# Shaping an antibody Fv against ribosomal protein bS20

The target was small ribosomal subunit protein bS20 from Verrucomicrobiota.

Target sequence: MANIRSSEKSIRKTKTRTLQNQVKKSRIRTLRKKVLAAVAQGDNALAQQCYNEFSSAADKAAKSSTIHKNTASRLKSRVASQLSKSTAAN

Starting Fv, numbered sequentially along each chain: VH: QVQLQQSGPRLVRPSQTLSLTCAISGDSGDSEVELWSWIRQSPSRGLEWLGRTEYDDSWDNEYAVSVKSRITVNPDTSRNQFTLQLNSVTPEDTALYYCARTALSYDGRLSFYWGQGTLVTVSS VL: QSALTQPASVSGSPGQSITISCTGTSSDVRGNRGVTWYQQHPDKAPKVLLYYNSRRPSGVSSRFSGSKSGNTASLTISGLQAEDQADYHCSSPGTNFGWVFGGGTKLTVL

Structure prediction before any mutation:
Amino acid sequence: MANIRSSEKSIRKTKTRTLQNQVKKSRIRTLRKKVLAAVAQGDNALAQQCYNEFSSAADKAAKSSTIHKNTASRLKSRVASQLSKSTAAN
Amino acid sequence: QVQLQQSGPRLVRPSQTLSLTCAISGDSGDSEVELWSWIRQSPSRGLEWLGRTEYDDSWDNEYAVSVKSRITVNPDTSRNQFTLQLNSVTPEDTALYYCARTALSYDGRLSFYWGQGTLVTVSS
Amino acid sequence: QSALTQPASVSGSPGQSITISCTGTSSDVRGNRGVTWYQQHPDKAPKVLLYYNSRRPSGVSSRFSGSKSGNTASLTISGLQAEDQADYHCSSPGTNFGWVFGGGTKLTVL
């Protein structure tokens, strides 16, 4: 009896975590696109603002183990490179 | 060679919907992001940005405040094209309409492409 | 409607250099917002000459150069040629990913 109810609770908890992880990953992709769209439009000020949100979202996802810390670091570095290239061209 | 080809009616009656299509052809190379935009030009207002969509997702649409209540820009990535719909037009919407594509490559370079322009007259 | 100010016209002789200015307010050509320059011949679509103030797309002549100081961006055309006679526009990002255009400058080559 306790094992059956414990398994049902474990299944619901895993499904909730899976949905939460999907939302966090989707938000990271959305914020990455916003940074790159601002770069493409020539708006470095907005790109930097969006990058701060993106970086925070990636770091929070790494802290909660939604993504690996090395993945968060690589994502941030790659997006920062686009921002740096646009700033250097000015 | 990337080319943008515009199509749609050149005469629209007041209160109706202006509909234009921009089809993109040719090899574009690798791009990390693409912005697809509509711009119009008139003697009284000059060049005026109307709105944009991202290449494969309409959730990233942005519209100029002046037309935000009347405009929709939709991508159709399966046909490599995008549309402009401008509702409830008036004679003040008479202009030369352009579609445009801005592409950001992985190495940080931008490429720019414009359609040929479509003169749309709004009149009875 | 236009928040970017350009001179209505400029002129120059073949071989000379000319400069076209684009001046904004603190909300347009401020700080970290790149200016884009366009050339438009009669009955043609605008063509981008420079983006991010001074960066040339592939295929644009090095005779076109740009700079920005404070709220003013400048387009310089060196070695002026007859085919440079056109309208020149500037744009800057506006709020919410929009673009703001200048009123345009008619360049006459004498």

All structures and binding effects here were computed rather than measured, so each is a prediction.

## CDR-H3 and CDR-L2

Round 1 paired H:D107Y with L:R55V (H: and L: mark the binder's heavy and light chains; target residues have no prefix). Of the two, the starting design and this variant, the better predicted binder was by far the starting design. H:Asp107 had only grazed Lys85, while L:Arg55 had rested against Ala89. With both charged side chains replaced, the complex could not be modelled reliably, and neither swap could be singled out. The starting sequence remained the working design.

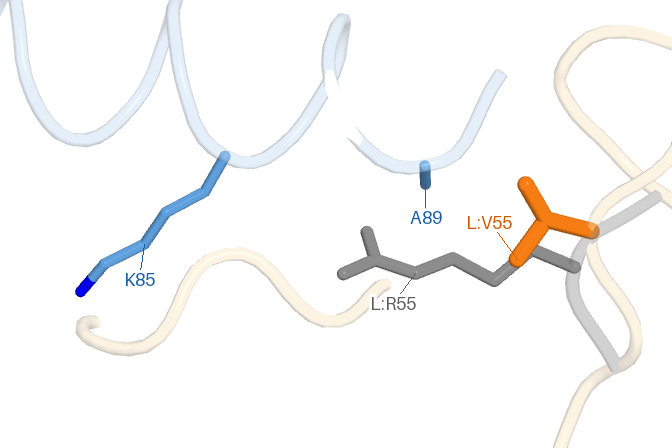
L:R55V near Lys85 and Ala89, with the old side chain in gray, the new one in orange and target residues in blue. Throughout, dashed lines are the polar contacts of just the one model drawn; a bond that most other predictions lack is treated as absent in the text.

Round 2 combined H:L110M and L:R55L, yielding a binder predicted to grip the target far less firmly. H:Leu110 had lain against Ala40 and L:Arg55 against Ala89, but no dependable binding mode emerged for their replacements. Both rounds had put a hydrophobic residue in place of L:Arg55, which suggested that its length or charge mattered, although it was never changed alone. The pair was dropped.

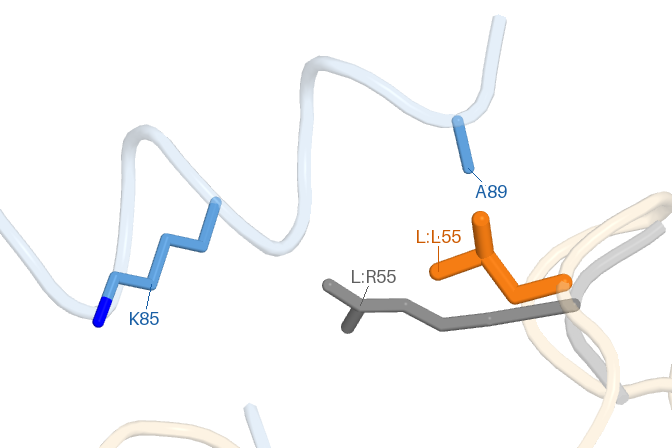
L:R55L beside target Lys85 and Ala89.

## The heavy chain along the Lys33 helix

In round 3, the binder with H:W59E was expected to bind more avidly than the working design. H:Trp59, in CDR-H2, had leaned on Lys33, whereas the glutamate formed no lasting contact with the target. Direct contacts therefore did not explain the gain. An acid may simply have suited the surroundings of this lysine-rich helix better than a bulky ring. The swap was carried forward.

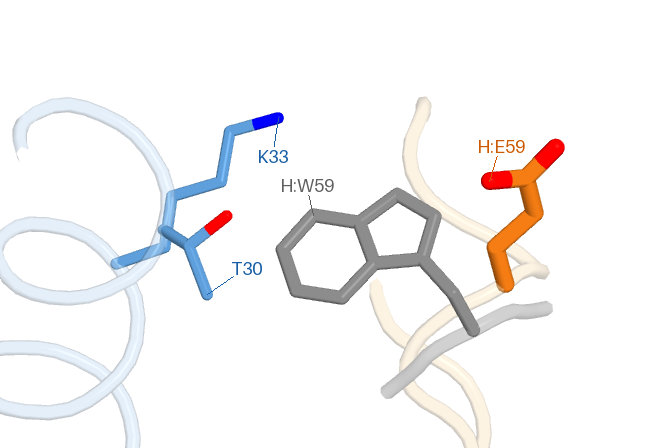
H:W59E with target Thr30 and Lys33.

Round 4 made H:V33L in CDR-H1, and on this prediction binding became stronger. Valine had touched Leu36, while leucine, longer by a carbon, reached Ala37 as well. Covering more of this nonpolar helix face plausibly helped, though other contacts moved too. L:Pro93 and the L:Gly98 backbone engaged Gln41, L:Tyr52 traded Thr87 for Ala89, and H:Leu35 let go of Ala40 and Gln41. H:Leu33 joined the working design.

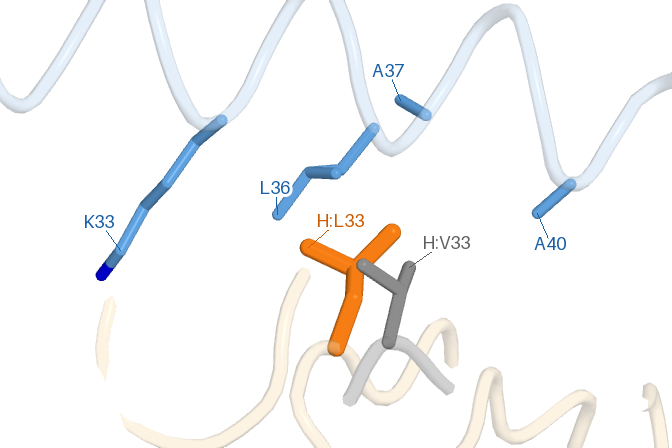
H:V33L with target Lys33, Leu36, Ala37 and Ala40.

## Around Ala40 and Gln41

Checked in silico, round 5's L:P93H looked like a wash. The CDR-L3 proline had sat against Gln41 and Asp43, and histidine kept that packing while hydrogen-bonding to both. Further hydrogen bonds appeared elsewhere, but the backbone bonds from H:Tyr106 to Lys85 and from L:Phe97 to Gln41 disappeared. Gains and losses may have cancelled, especially since polar groups must shed water before they can pair. Proline stayed.

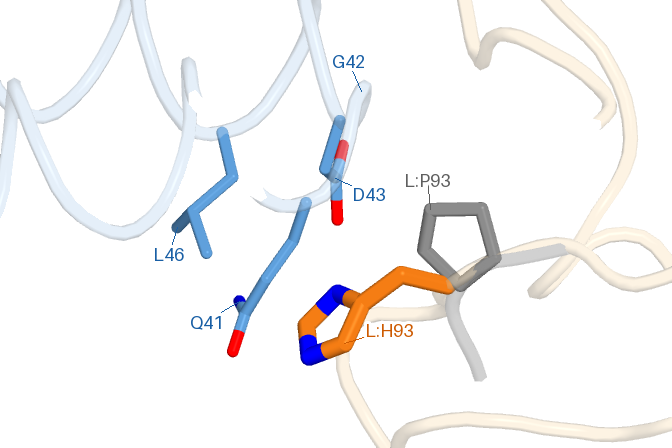
L:P93H among target Gln41, Gly42, Asp43 and Leu46.

Round 6 placed H:L35Y and H:T102F on the binder, and predicted affinity fell sharply relative to the working design. H:Tyr35 met Ala37 as the leucine had, and H:Phe102 reached Ala40, where threonine had made no persistent contact. These contacts did not account for the loss. The added aromatic rings might have crowded the heavy-chain loops, but their effects could not be separated, and both were discarded.

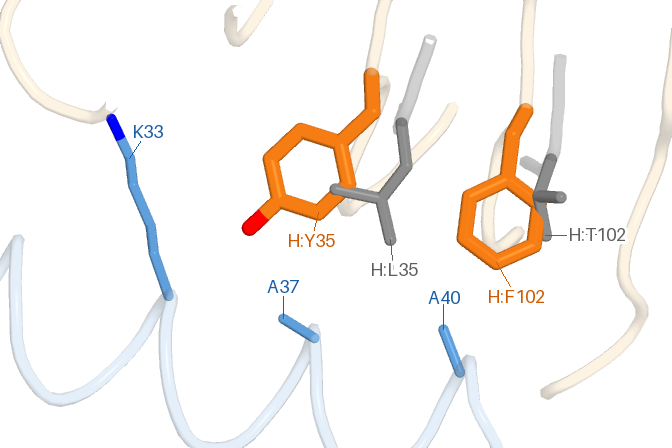
H:L35Y and H:T102F facing target Lys33, Ala37 and Ala40.

## CDR-H3 between the target helices

Round 7 tried H:D107S, and between this variant and the working design, neither was the better predicted binder. Serine, like aspartate, only brushed Lys85, and a hydrogen bond from L:Arg55 to that lysine's backbone was lost at no evident cost. The aspartate's charge seemed to contribute little, since an acid near a lysine need not form a useful salt bridge. The swap was not kept.

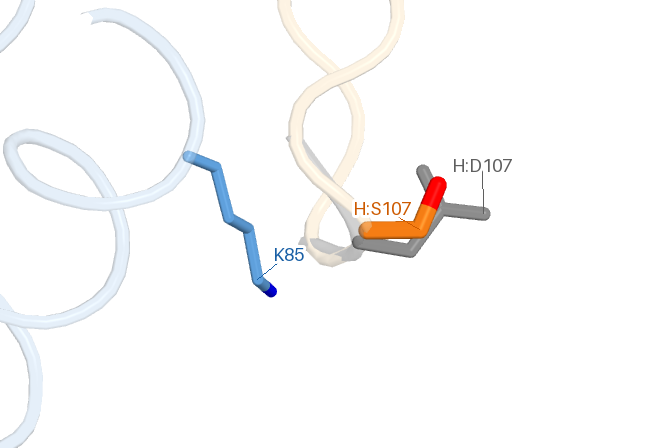
H:D107S next to target Lys85.

Round 8's H:L104I yielded a binder modelled to hold the target less firmly. Leucine had spanned Leu36 and Val39 on one helix and Gln82 on another. Isoleucine kept Leu36 and Val39 but exchanged Gln82 for Ala40, and the H:Tyr106 backbone lost its bond to Lys85. Because these side chains are isomers, shape was the likely cause: branching closer to the backbone seemed less suited to bridging the helices. Leucine was retained.

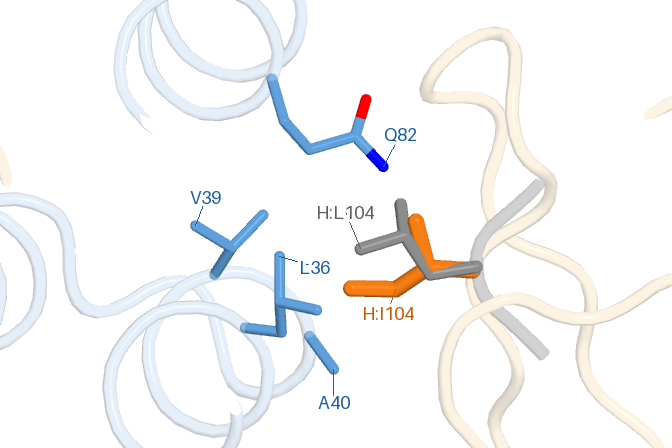
H:L104I with target Leu36, Val39, Ala40 and Gln82.

## The heavy-chain loops around Arg32, Lys33 and Leu36

In round 9, the binder with H:E32R and H:D56P was expected to bind less avidly. H:Glu32 had formed a salt bridge with Arg32, hydrogen-bonded to Gln82 and touched Leu36. Arginine preserved only the Leu36 contact and brought a positive charge close to Arg32. H:Asp56 had skimmed Lys33, and proline made no stable contact. Charge reversal offered a ready explanation, but proline could also have distorted CDR-H2, where H:Glu54 stopped packing against Lys33. Neither swap was adopted.

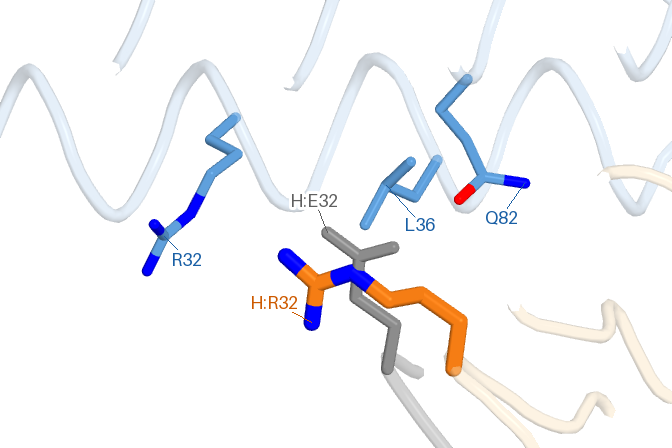
H:E32R with target Arg32, Leu36 and Gln82.

Round 10 introduced H:D60Y, which on this prediction made binding no different. The CDR-H2 aspartate had hovered at the edge of Thr30 and Lys34, and tyrosine settled against Lys34. A ring can lie along a lysine's hydrocarbon stem, but at the rim of the interface this probably buried too little to matter. The working design was unchanged.

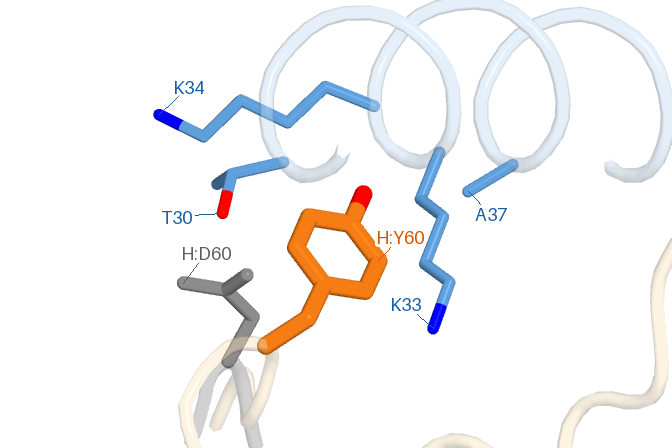
H:D60Y near target Thr30, Lys33, Lys34 and Ala37.

Assessed in silico, H:L104G in round 11 looked like a severe downgrade. Glycine removed the side chain that had joined Leu36, Val39 and Gln82, and the variant could not be placed on the target with confidence. Lost hydrophobic packing and a floppier CDR-H3 were both plausible causes. H:Leu104 stayed.

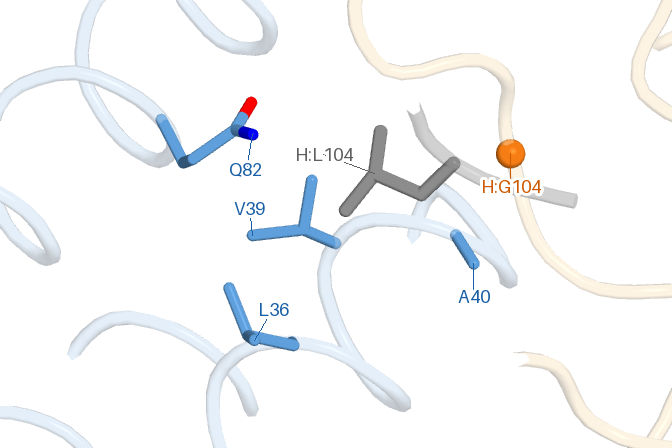
H:L104G, with the variant laid onto the earlier design's pose, beside target Leu36, Val39, Ala40 and Gln82.

Round 12 put H:E54R on the binder, and computed affinity roughly matched that of the working design. The CDR-H2 glutamate had packed against Lys33 and formed a salt bridge with it. Arginine kept the packing but set like charges side by side. Meanwhile H:Leu35 regained Ala40 and Gln41, H:Arg52 bonded to Gln41, and some light-chain packing was lost. Either the rearrangement compensated or this salt bridge was worth little. The swap was set aside.

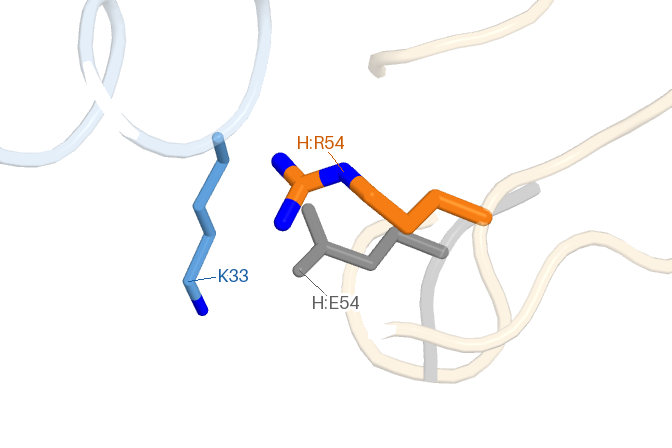
H:E54R opposite target Lys33.

## CDR-L3 and CDR-H3 at the centre

Round 13 combined L:F97W and L:G98N, and of the two designs, the working design was the better predicted binder. The original residues had both made backbone hydrogen bonds to Gln41, with L:Phe97 also touching Leu46. Tryptophan instead lay across Lys33, Leu36, Ala37 and Ala40 and bonded to the Lys33 backbone, while asparagine found no steady partner. The binder shifted on the target, and CDR-H1 lost contacts with Ala37 and Gln82. The new packing apparently did not repay the lost arrangement, so both swaps were dropped.

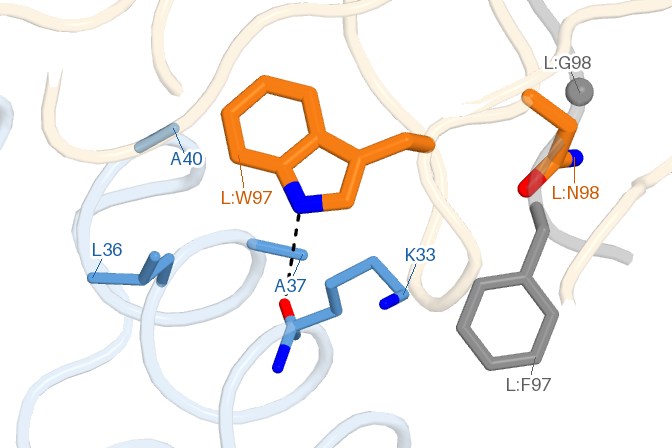
L:F97W and L:G98N, with the old binder laid onto the new pose, beside target Lys33, Leu36, Ala37 and Ala40.

In round 14, H:L104Y gave a binder with a far weaker predicted grip. Of the leucine's partners, Leu36, Val39 and Gln82, tyrosine retained only Val39. The neighbouring backbone bonds from H:Ser105 to Gln82 and from H:Tyr106 to Lys85 also vanished. Taken with isoleucine and glycine, this suggested a site fitted to leucine's size and shape, with the adjoining loop depending on that fit. Leucine again remained.

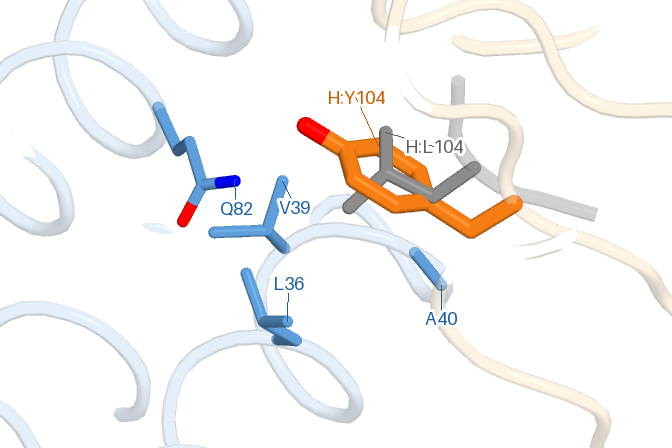
H:L104Y with target Leu36, Val39, Ala40 and Gln82.

## CDR-L1 and the heavy-chain flank

In round 15, the binder with L:G34H was expected to bind about as avidly as the working design. The CDR-L1 glycine had made a backbone-to-backbone hydrogen bond with Gly42 in the target's loop. Histidine preserved it, packed against Gly42 and Asn44, and hydrogen-bonded to Asn44 and the Ser86 backbone. There was evidently room for a side chain, but the polar bonds perhaps only replaced those made with water. The swap was not taken forward.

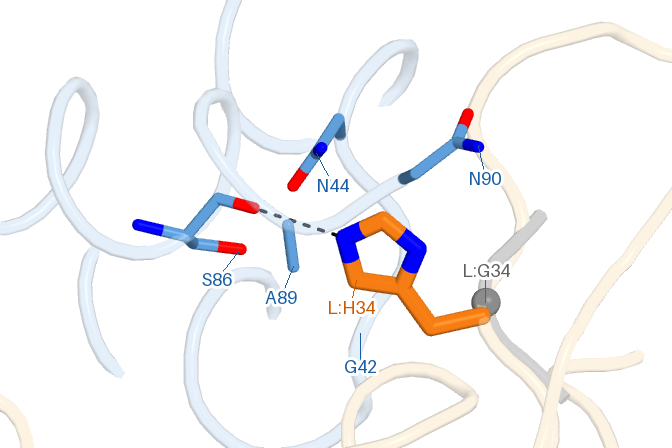
L:G34H among target Gly42, Asn44, Ser86, Ala89 and Asn90.

Round 16 tested H:E32I, and on this prediction binding became weaker. Isoleucine touched Leu36 and Gln82 but could supply neither the glutamate's salt bridge to Arg32 nor its hydrogen bond to Gln82. H:Leu104 also lost Gln82, as it had in round 9. This lone swap supported the inference that the acidic tip mattered here beyond simple packing. Glutamate was kept.

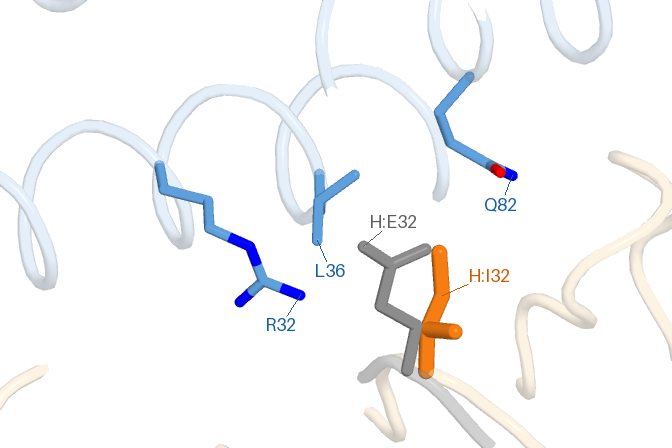
H:E32I with target Arg32, Leu36 and Gln82.

Round 17 paired H:E54S with L:G34L, and in silico the pair looked like an upgrade. H:Ser54 gave up the salt bridge and scarcely reached Lys33. L:Leu34 kept the backbone bond to Gly42 and nestled against Gly42, Ser86, Ala89 and Asn90, while the backbone bond to Lys85 passed from H:Tyr106 to H:Asp107. Leucine may have filled the gap without histidine's cost of burying polar atoms, but neither swap was tested alone, so the credit belonged to the pair. Both were kept.

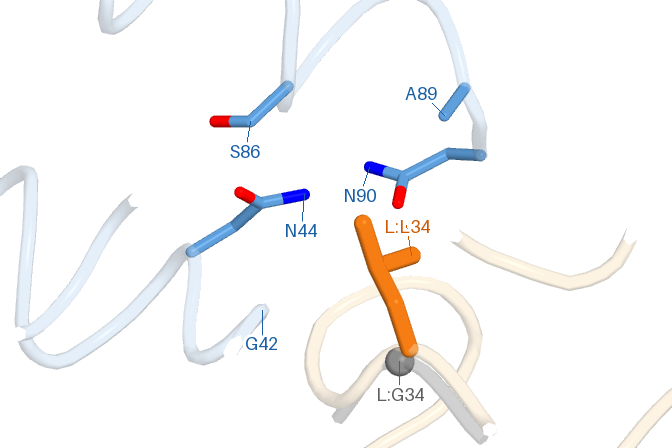
L:G34L among target Gly42, Asn44, Ser86, Ala89 and Asn90.

## The interface as a whole

The best design overall carried H:V33L, H:E54S, H:W59E and L:G34L. It was predicted to bind far better than the starting Fv, with a confidently modelled interface.

Final sequence: VH: QVQLQQSGPRLVRPSQTLSLTCAISGDSGDSELELWSWIRQSPSRGLEWLGRTSYDDSEDNEYAVSVKSRITVNPDTSRNQFTLQLNSVTPEDTALYYCARTALSYDGRLSFYWGQGTLVTVSS VL: QSALTQPASVSGSPGQSITISCTGTSSDVRGNRLVTWYQQHPDKAPKVLLYYNSRRPSGVSSRFSGSKSGNTASLTISGLQAEDQADYHCSSPGTNFGWVFGGGTKLTVL

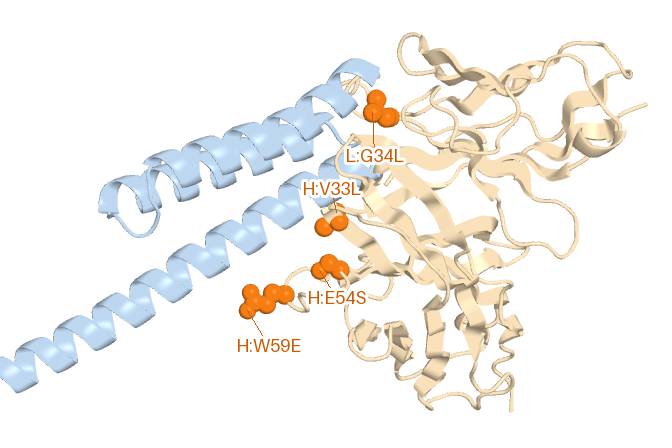
The final complex, with the target in pale blue, the binder in pale orange and side chains that differ from the start as orange spheres.

The predictions favored well-fitted aliphatic side chains over the target's Leu36 to Ala40 surface. H:Leu33 covered more of it than valine had, H:Leu35 and H:Leu110 met Ala37 and Ala40, and H:Leu104 bridged Leu36 and Gln82. Beside this patch they favored glutamate at H:32, which in the final model paired with Arg32 and Arg78 and hydrogen-bonded to Gln82. Lys33 was met by H:Asp56 and H:Asp57, while an acid at H:54 appeared dispensable and glutamate was preferred to tryptophan at H:59.

On the light chain, the favored design held the target's Gln41 to Asn44 stretch through backbone hydrogen bonds from L:Asn32, L:Leu34, L:Phe97 and L:Gly98. Leucine at L:34, favored together with serine at H:54, joined L:Tyr52 against Ser86 and Ala89.

The predictions argued against changing the size or branching of H:Leu104 and against removing the acid at H:32. Less certainly, because the swaps came in pairs, they disfavored hydrophobic replacements for L:Arg55, aromatic rings at H:35 and H:102, and larger residues at L:97 and L:98. Extra hydrogen bonds or rim contacts did not by themselves improve predicted binding.